# Shaping a nanobody against Brugia malayi cystatin cpi-2

Cystatin cpi-2 is a cysteine protease inhibitor from the filarial worm Brugia malayi. The site considered here combines an acidic helix with neighboring strands and loops that expose valine, proline and tryptophan side chains.

Target sequence: LIHRREIPHMESKGQMQRGQVLLGGWQERSPEDNEILELLPSVLTKVNQQSNDEYHLMPIKLLNVSSQVVAGVKYKMEVQVARSECKKSASEQVNLKTCKKLEGHPDQVMTLEVWEKPWEDFLQVNILETKVLSSV

Starting nanobody sequence: QVQLQESGGGLVQPGGSLRLSCAASGFTVSTSWTSWVRQAPGEGREWVSSISGKGGPTFYAKSVKGRFTIARDNVKNTLYLLMDSLKSDDTAVYYCAKHRRPGGKAFASWGQGTQVTVSS

The two are predicted to dock like this:
């Protein structure tokens, strides 16, 4: 009889021990993790607030991501982004999920540091590096 | 639809223990940010604890760290709050919540709450 599958507080006691394990450095995460992918529009909203570009940047693809447990979770991620047809001069209530990619411009890869504390509705984004992708 | 149902509250003496449960449906607890939040009479909501989705790091308010433990049972799709060393200041209605991170403001789904009263 496998005892572990029916004892929820084993996970909670493991949290105390796992919390100490998770206090270590950065851990690689799957770029296909839906929880992280759902964060990208909010991340790009913060990126766009730091930009004087006429158009909002939109996320195209999460290329890689690592996370670190702090007060909340910090991520370091590389995100492929593109200018969107959504202009910053329009409404302040832009929804990046409905924006379409602006054709005729190369995509960019941004290296971002992201810090979230969902229970406080806190999200901070620092742009560490931006590279323009060559076509091909 | 997302539904959350808290239970396990009650009256306890200071120093006592309780386990709160939150039965969830409409989403998978093990892959979602979920939290316990409490509201004392006449107060605003106070965050108590959160557990992240996959991988499960846990977070605690300073006022409860070391006394409370957030946990989950992935088979039963249930979130727990194990409360030890209870104090009168812990008296509140306790809610579990699912967090969501769409563009714009965070969206959270809440349960109906369960009353915890710590009284000598």
């Amino acid at each position: 009889l496998i005892h572990r599958r029916e004892i929820p507080h084993m996970e909670s006691k493991g949290q105390m021990q796992r919390g100490q394990v998770l206090l270590g450095g950065w851990q690689e995460r799957s770029p296909e993790d839906n929880e992280i992918l759902e964060l990208l529009p909010s991340v790009l909203t913060k990126v766009n607030q730091q930009s004087n570009d006429e158009y909002h940047l939109m996320p195209i693809k999460l290329l890689n991501v690592s996370s670190q447990v702090v007060a909340g979770v910090k991520y370091k991620m590389e995100v492929q982004v593109a200018r969107s047809e959504c202009k910053k001069s329009a409404s302040e209530q832009v929804n990046l999920k409905t924006c379409k990619k602006l054709e005729g411009h190369p995509d960019q890869v941004m290296t971002l540091e992201v810090w979230e504390k969902p229970w406080e509705d806190f999200l901070q984004v620092n742009i560490l590096e931006t590279k323009v992708l060559s076509s091909v | 639809q997302v539904q959350l149902q808290e239970s396990g509250g009650g009256l306890v003496q200071p120093g006592g223990s309780l386990r709160l449960s939150c039965a969830a449906s409409g989403f998978t607890v093990s892959t979602s940010w979920t939290s316990w939040v409490r509201q004392a009479p006449g107060e605003g909501r106070e965050w108590v604890s959160s557990i992240s989705g996959k991988g499960g790091p846990t977070f605690y308010a300073k006022s409860v760290k070391g006394r409370f433990t957030i946990a989950r049972d992935n088979v039963k799709n249930t979130l727990y709050l194990l409360m030890d060393s209870l104090k009168s200041d812990d008296t509140a209605v306790y809610y579990c919540a699912k967090h969501r991170r769409p563009g714009g403001k965070a969206f959270a789904s809440w349960g109906q709450g369960t009353q915890v009263t710590v009284s000598s």

All structures and binding effects described here are computed estimates that await experimental testing. Numbering runs sequentially along each chain and follows no antibody scheme. Each mutant was compared with the parent, the best design up to that point, and every replacement was in one of the nanobody's binding loops, or CDRs.

## 1. Arg101Ile/Ala106Lys

Predicted binding was weaker with Arg101Ile/Ala106Lys in CDR3. Arg101 had formed a salt bridge with target Glu116, hydrogen-bonded to the Glu35 backbone and rested against Leu39, while Ala106 lay against target Asp121. The mutant could not be placed reliably, so its contacts are unknown.

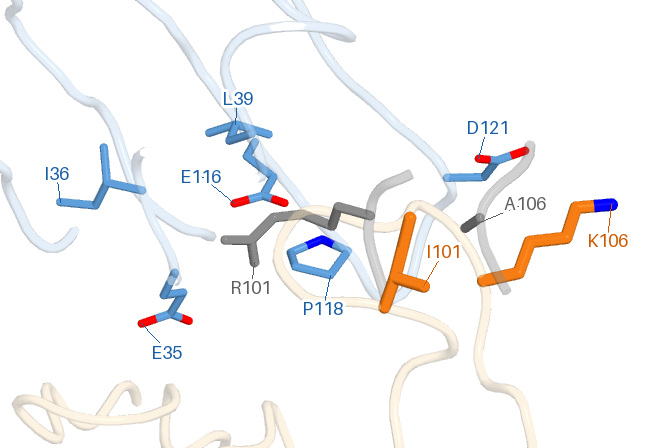
Arg101Ile/Ala106Lys near target Glu35, Glu116 and Asp121, with old side chains gray, new ones orange and target residues blue. Only one of the repeated predictions is pictured each time, with dashes for its possible hydrogen bonds; the text counts only contacts that most of the models share.

## 2. Lys54Ser

Lys54Ser in CDR2 was predicted to boost binding, and this mutant became the parent. Lysine had only grazed target Glu35. In a shifted pose, serine nestled against that residue and hydrogen-bonded to both it and target Arg29. Despite the acidic surroundings, a small polar group apparently fitted better than a long, positively charged one.

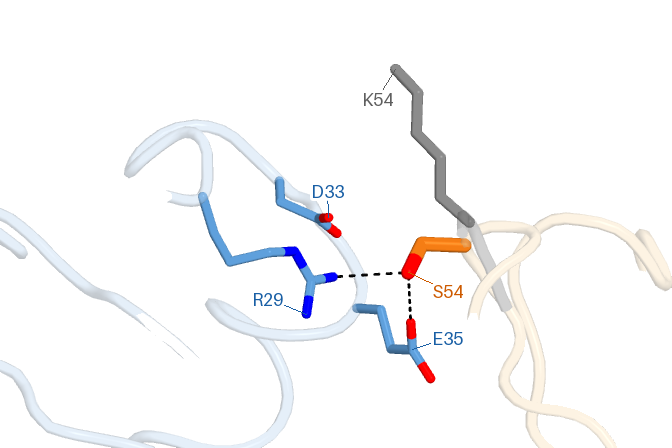
Lys54Ser beside target Arg29, Asp33 and Glu35.

## 3. His99Ile/Pro102Gly

The calculation favored His99Ile/Pro102Gly in CDR3, and both replacements were carried forward. Isoleucine covered target Pro118 and Trp119 as histidine had, while glycine largely gave up proline's contact with target Ser42. The pose moved, bringing binder Arg101 against Pro118. Either a better nonpolar match or a more flexible loop could have been responsible.

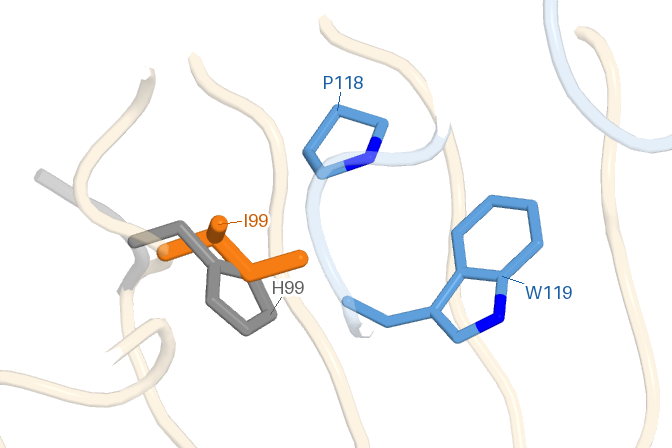
His99Ile by target Pro118 and Trp119, with the old binder overlaid on the new pose.

## 4. Gly53Tyr/Ile99Leu

Gly53Tyr/Ile99Leu left predicted binding about the same, so the parent stayed. In CDR2, tyrosine added packing against target Glu35 and hydrogen bonds to the backbone of Asn34 and Glu35. In CDR3, leucine kept target Pro118 but lost Trp119. A gain in one loop may have offset a loss in the other.

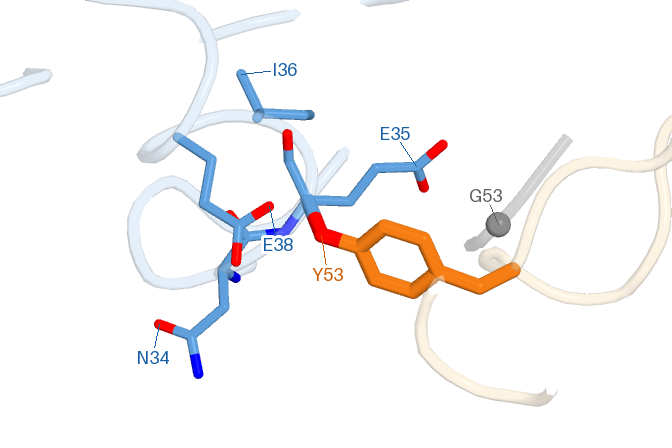
Gly53Tyr beside target Asn34, Glu35 and Glu38.

## 5. Gly53Tyr/Pro57Asn

The modelled interaction got stronger with Gly53Tyr/Pro57Asn in CDR2, making this the new parent. Where glycine had scarcely met target Glu35, tyrosine lay against it, formed hydrogen bonds with it and reached Glu38 for another. Asparagine preserved proline's contact with target Val69.

As the pose shifted, binder Trp33 settled against target Glu116 and binder Ser50 against target Trp119, although Arg101 lost a salt bridge to Glu35. Tyrosine's hold on the helix is a plausible explanation, but this pair did not separate the two replacements.

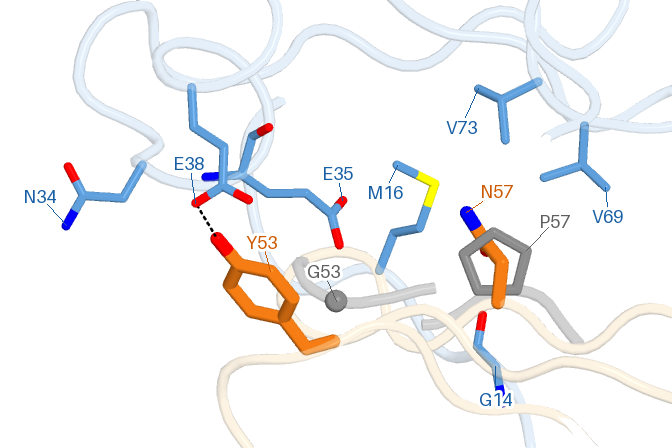
Gly53Tyr/Pro57Asn with target Asn34, Glu35, Glu38 and Val69.

## 6. Arg101Tyr/Gly102Ile

Arg101Tyr/Gly102Ile in CDR3 was strongly disfavored by the calculation. Tyrosine spread over target Leu39, Pro118, Phe122 and Leu123, but the salt bridge to Glu116 and the hydrogen bond to the Glu35 backbone were gone. Isoleucine merely brushed target Ser42. Added nonpolar contact may have been a poor trade for a positive charge between two glutamates.

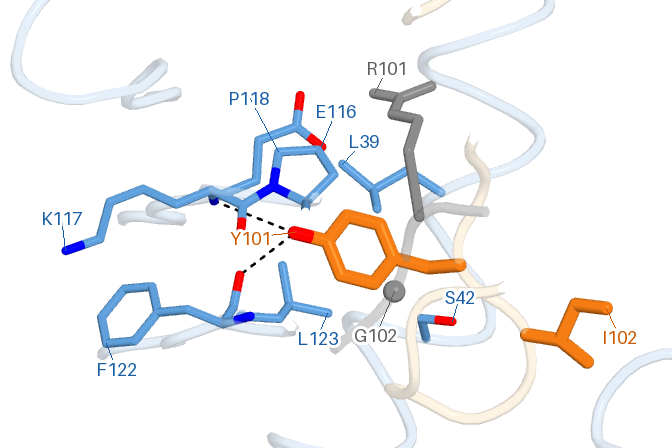
Arg101Tyr/Gly102Ile among target Leu39, Ser42, Glu116 and Phe122.

## 7. Tyr53Gly/Gly55Glu

The CDR2 pair Tyr53Gly/Gly55Glu was predicted to diminish binding. Removing tyrosine erased its hydrogen bonds to target Glu35 and Glu38. The new glutamate formed a salt bridge with target Arg29, but also sat near Asp33, whose like charge may have cancelled some of that attraction.

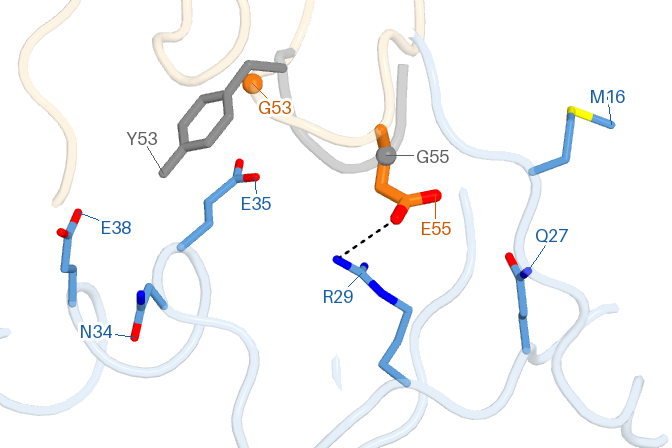
Tyr53Gly/Gly55Glu near target Arg29, Glu35 and Glu38.

## 8. Arg100Lys

Arg100Lys in CDR3 was computed to be roughly neutral and was not kept. Both side chains made only glancing contact with target Pro118. Exchanging one positive residue for another probably mattered little at such a lightly engaged position.

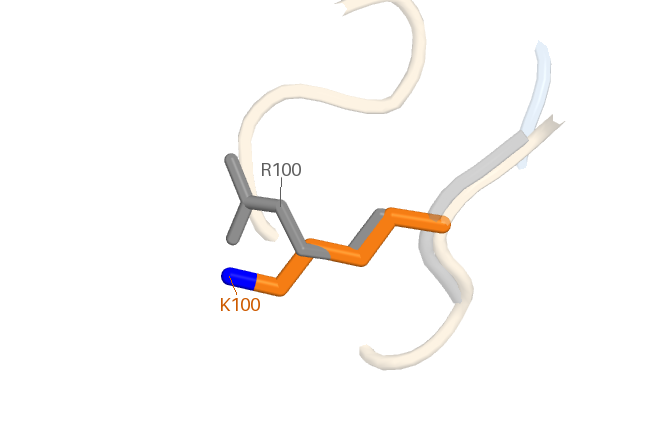
Arg100Lys, with no target residue near enough to be drawn.

## 9. Asn57Ser

With Asn57Ser in CDR2, the modelled interaction got weaker. Asparagine had rested on target Val69, which the shorter serine hardly reached. The pose changed, and binder Trp33 lost its packing against target Glu116 and Trp119. Position 57 seemed to need enough bulk to meet the valine.

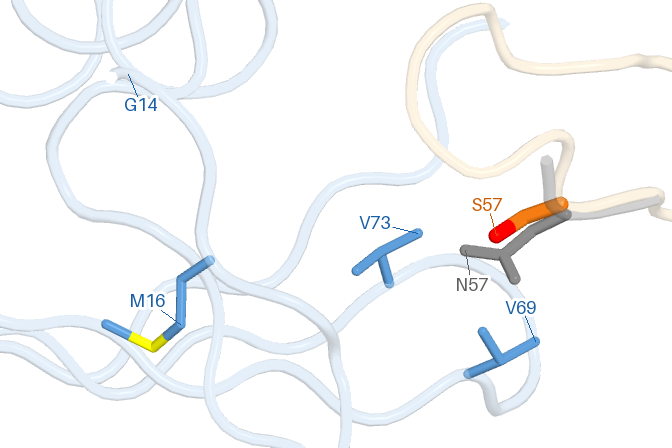
Asn57Ser beside target Val69 and Val73.

## 10. Ser54Arg/Lys105Ser

Ser54Arg/Lys105Ser was computed to be unfavorable. Arginine made a salt bridge with target Asp33, but gave up serine's contacts with Glu35 and approached the target's similarly charged Arg18. Position 105 in CDR3 only skimmed target Asp121 before and after, so the CDR2 replacement was the likelier cause.

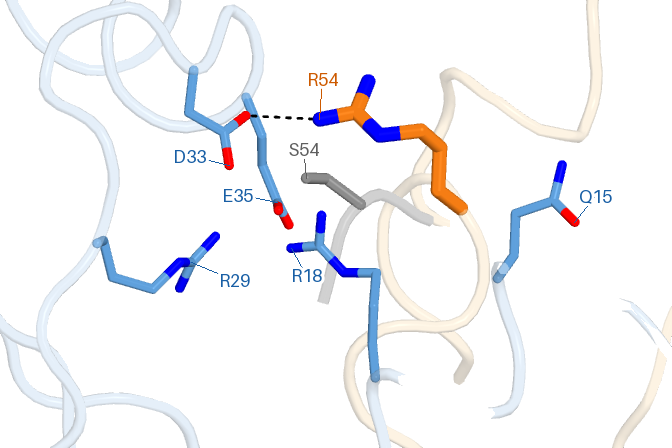
Ser54Arg among target Gln15, Arg18, Asp33 and Glu35.

## 11. Thr58Gln/Arg101Ser

Predicted binding was far weaker for Thr58Gln/Arg101Ser. Thr58 in CDR2 had no consistent partner, whereas Arg101 had linked target Glu35, Glu116 and Pro118. Serine lacks both the reach and the charge for that role, though without a dependable model of the mutant complex this remains an inference.

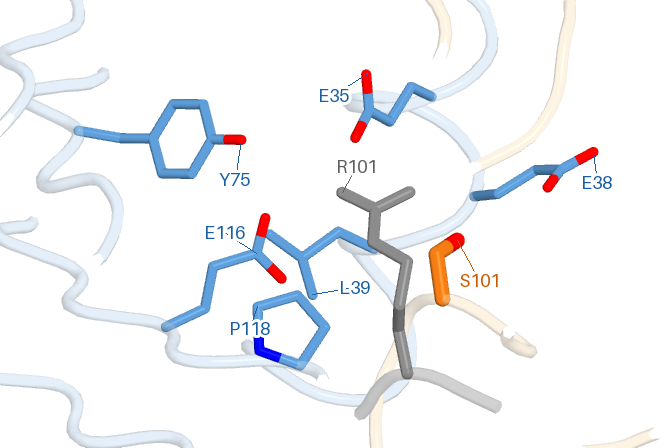
Arg101Ser with target Glu35, Glu116 and Pro118.

## 12. Tyr53Ser

The calculation disfavored Tyr53Ser. Serine still hydrogen-bonded to target Glu35, but supplied neither the ring's packing nor the bond to Glu38. As a lone replacement, it showed that tyrosine itself contributed in this parent, probably by carrying its hydroxyl farther along the helix.

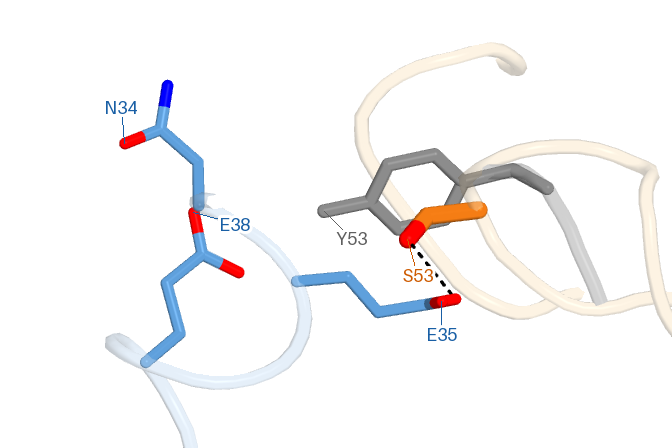
Tyr53Ser beside target Asn34, Glu35 and Glu38.

## 13. Tyr53Leu/Gly102Trp

Tyr53Leu/Gly102Trp made the modelled interaction much weaker. Leucine stayed against target Glu35 without any of tyrosine's hydrogen bonds. Tryptophan reached target Glu38, Pro41, Ser42 and Lys97, but the binder moved, and its Trp33 no longer lay against Glu35 and Glu116. The new contacts apparently could not repay those losses.

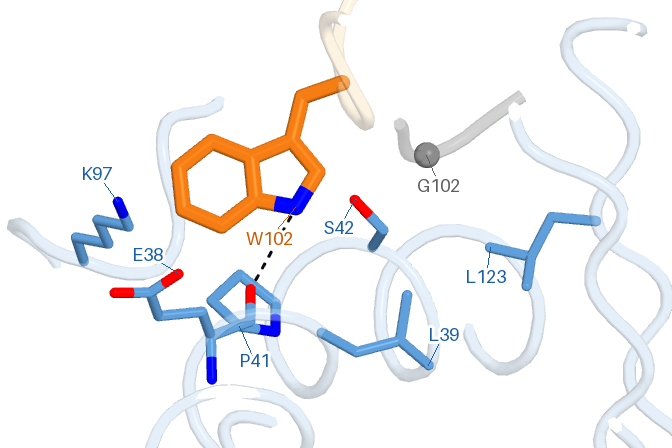
Gly102Trp among target Glu38, Pro41, Ser42 and Lys97.

## 14. Thr58Ser/Gly103Lys

Predicted binding was essentially unchanged by Thr58Ser/Gly103Lys, and the parent was retained. In an altered pose, Ser58 touched target Gly19 and hydrogen-bonded to the Gln20 backbone, contacts that threonine had lacked. Lys103 in CDR3 stayed on the fringe, like the glycine before it. The added contacts brought no evident benefit.

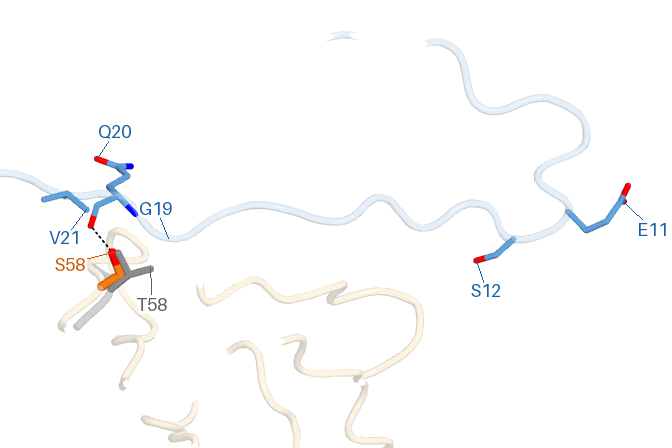
Thr58Ser near target Gly19, Gln20 and Val21.

## 15. Ser54Arg/Ala106Asn

Ser54Arg/Ala106Asn weakened the modelled interaction. Serine had hydrogen-bonded to target Asp33 and Glu35, and the alanine backbone to target Asp121. Neither new residue found a lasting partner in the shifted pose, so CDR2 and CDR3 each lost a point of attachment.

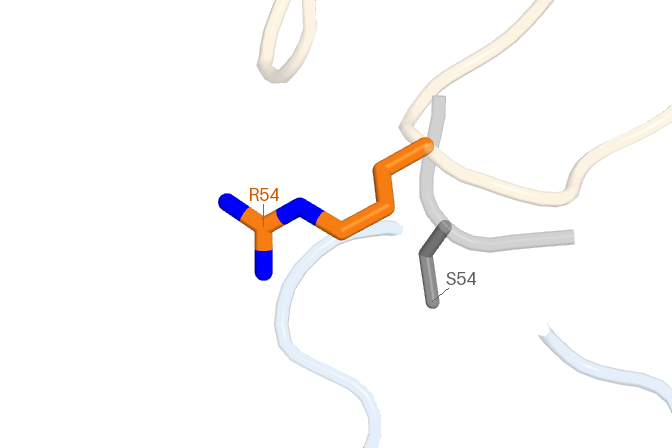
Ser54Arg with the old binder overlaid on the new pose and no target residue close enough to draw.

## 16. Tyr53Gly/Lys105Arg

Tyr53Gly/Lys105Arg was disfavored by the calculation. Glycine kept a backbone hydrogen bond to target Glu35 but had no side chain to cover it or reach Glu38. Arginine, like lysine, hardly engaged target Asp121, which points to the missing tyrosine as the probable cause.

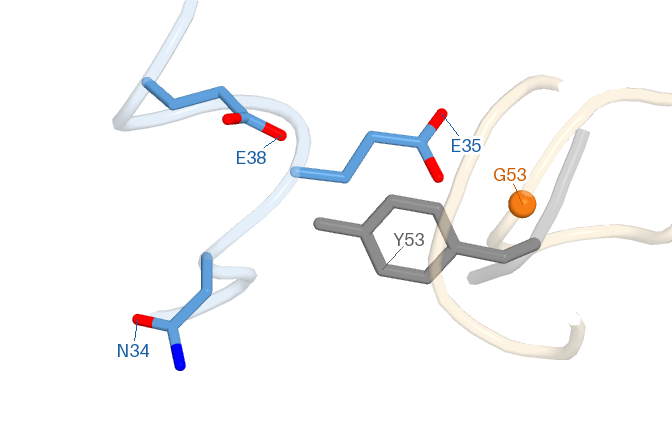
Tyr53Gly beside target Asn34, Glu35 and Glu38.

## 17. Tyr53His

Tyr53His was predicted to diminish binding sharply. Histidine retained packing and a hydrogen bond with target Glu35 but made no bond to Glu38, and binder Trp33 and Ser50 both lost packing contacts. An aromatic ring alone was evidently insufficient, although the contacts do not fully explain why histidine fared worse than serine.

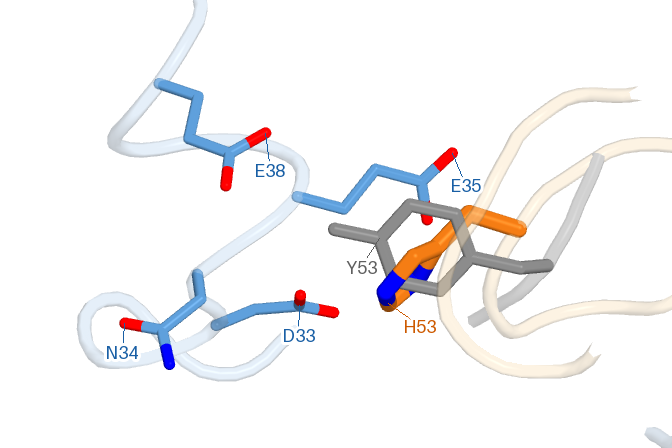
Tyr53His near target Asp33, Glu35 and Glu38.

## 18. Gly55Trp/Thr58Gln

With Gly55Trp/Thr58Gln in CDR2, predicted binding was slightly weaker. Two largely idle positions found partners: tryptophan met target Ile7, Arg29, Asp33 and Ile36, and glutamine met Met16. The pose shifted, however, costing binder Tyr53 its backbone hydrogen bond to target Glu35 and binder Ser50 its contact with Trp119. Those losses may have narrowly outweighed the gains.

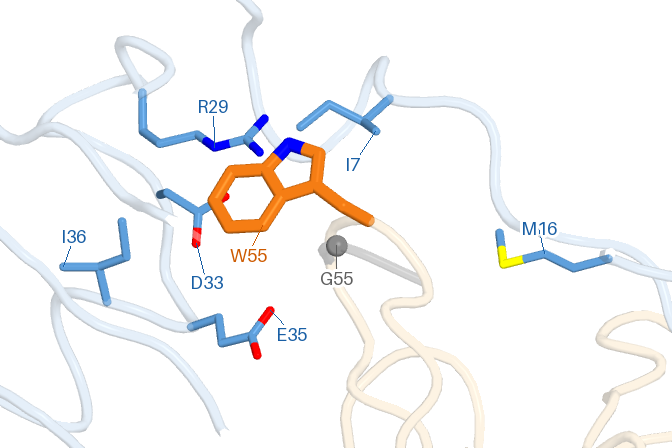
Gly55Trp among target Ile7, Arg29, Asp33 and Ile36.

## 19. Ser54His

Ser54His was computed to be highly unfavorable. Histidine preserved the hydrogen bonds to target Asp33 and Glu35 and even added contact with Arg29. Elsewhere, binder Trp33 lost its packing against target Glu35 and Glu116, as did binder Ser50 against Trp119. The larger side chain may have disturbed how the surrounding interface was seated.

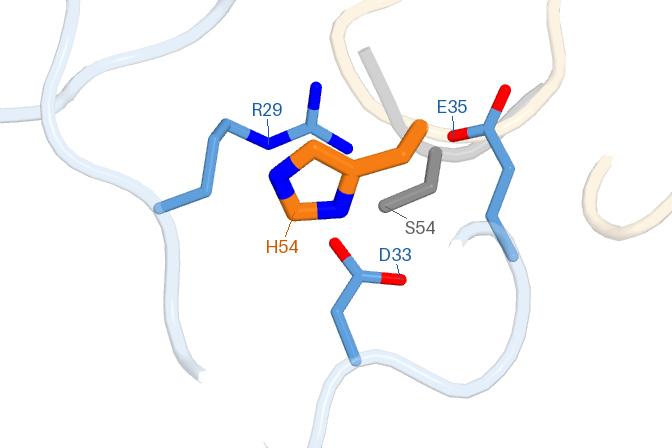
Ser54His beside target Arg29, Asp33 and Glu35.

## What this target wants from a binder

The best design of the series was mutant 5, carrying Gly53Tyr/Lys54Ser/Pro57Asn/His99Ile/Pro102Gly. Its predicted binding was far stronger than that of the starting nanobody, and its interface was modelled with moderate confidence.

Final nanobody sequence: QVQLQESGGGLVQPGGSLRLSCAASGFTVSTSWTSWVRQAPGEGREWVSSISYSGGNTFYAKSVKGRFTIARDNVKNTLYLLMDSLKSDDTAVYYCAKIRRGGGKAFASWGQGTQVTVSS

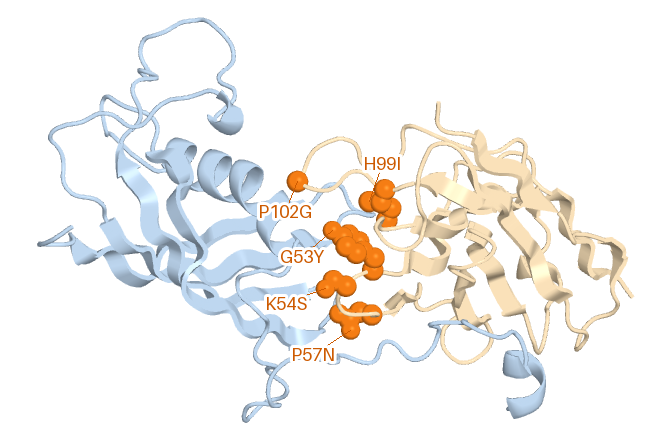
The whole final complex, with the target pale blue, the binder pale orange and side chains that differ from the start as orange spheres.

At the acidic helix, the predictions favor tyrosine at binder position 53, spanning target Glu35 and Glu38, next to a small polar serine at 54 for Asp33 and Glu35. Single replacements support both choices. They also appear to favor arginine at 101, linking Glu35 to Glu116, although it was only ever replaced alongside another residue.

The target's nonpolar patch of Val69, Val73, Pro118 and Trp119 was covered by binder Trp33, Trp47, Ser50, Phe59, Ile99 and Phe107, a mostly aromatic set in which only position 99 was varied. At its edge, position 57 favored a side chain large enough to meet Val69. The binder's Ala106 backbone also bonded to target Asp121, and framework Asp84 paired with target Arg4.

The predictions argue against shrinking Tyr53, enlarging Ser54 or removing the charge of Arg101. Mutants with bulky residues at 55 or 102 also fell behind, though always with a second replacement. On this surface, the calculation generally favored preserving the fit around Glu35, Glu116 and Trp119 over adding contacts at the rim.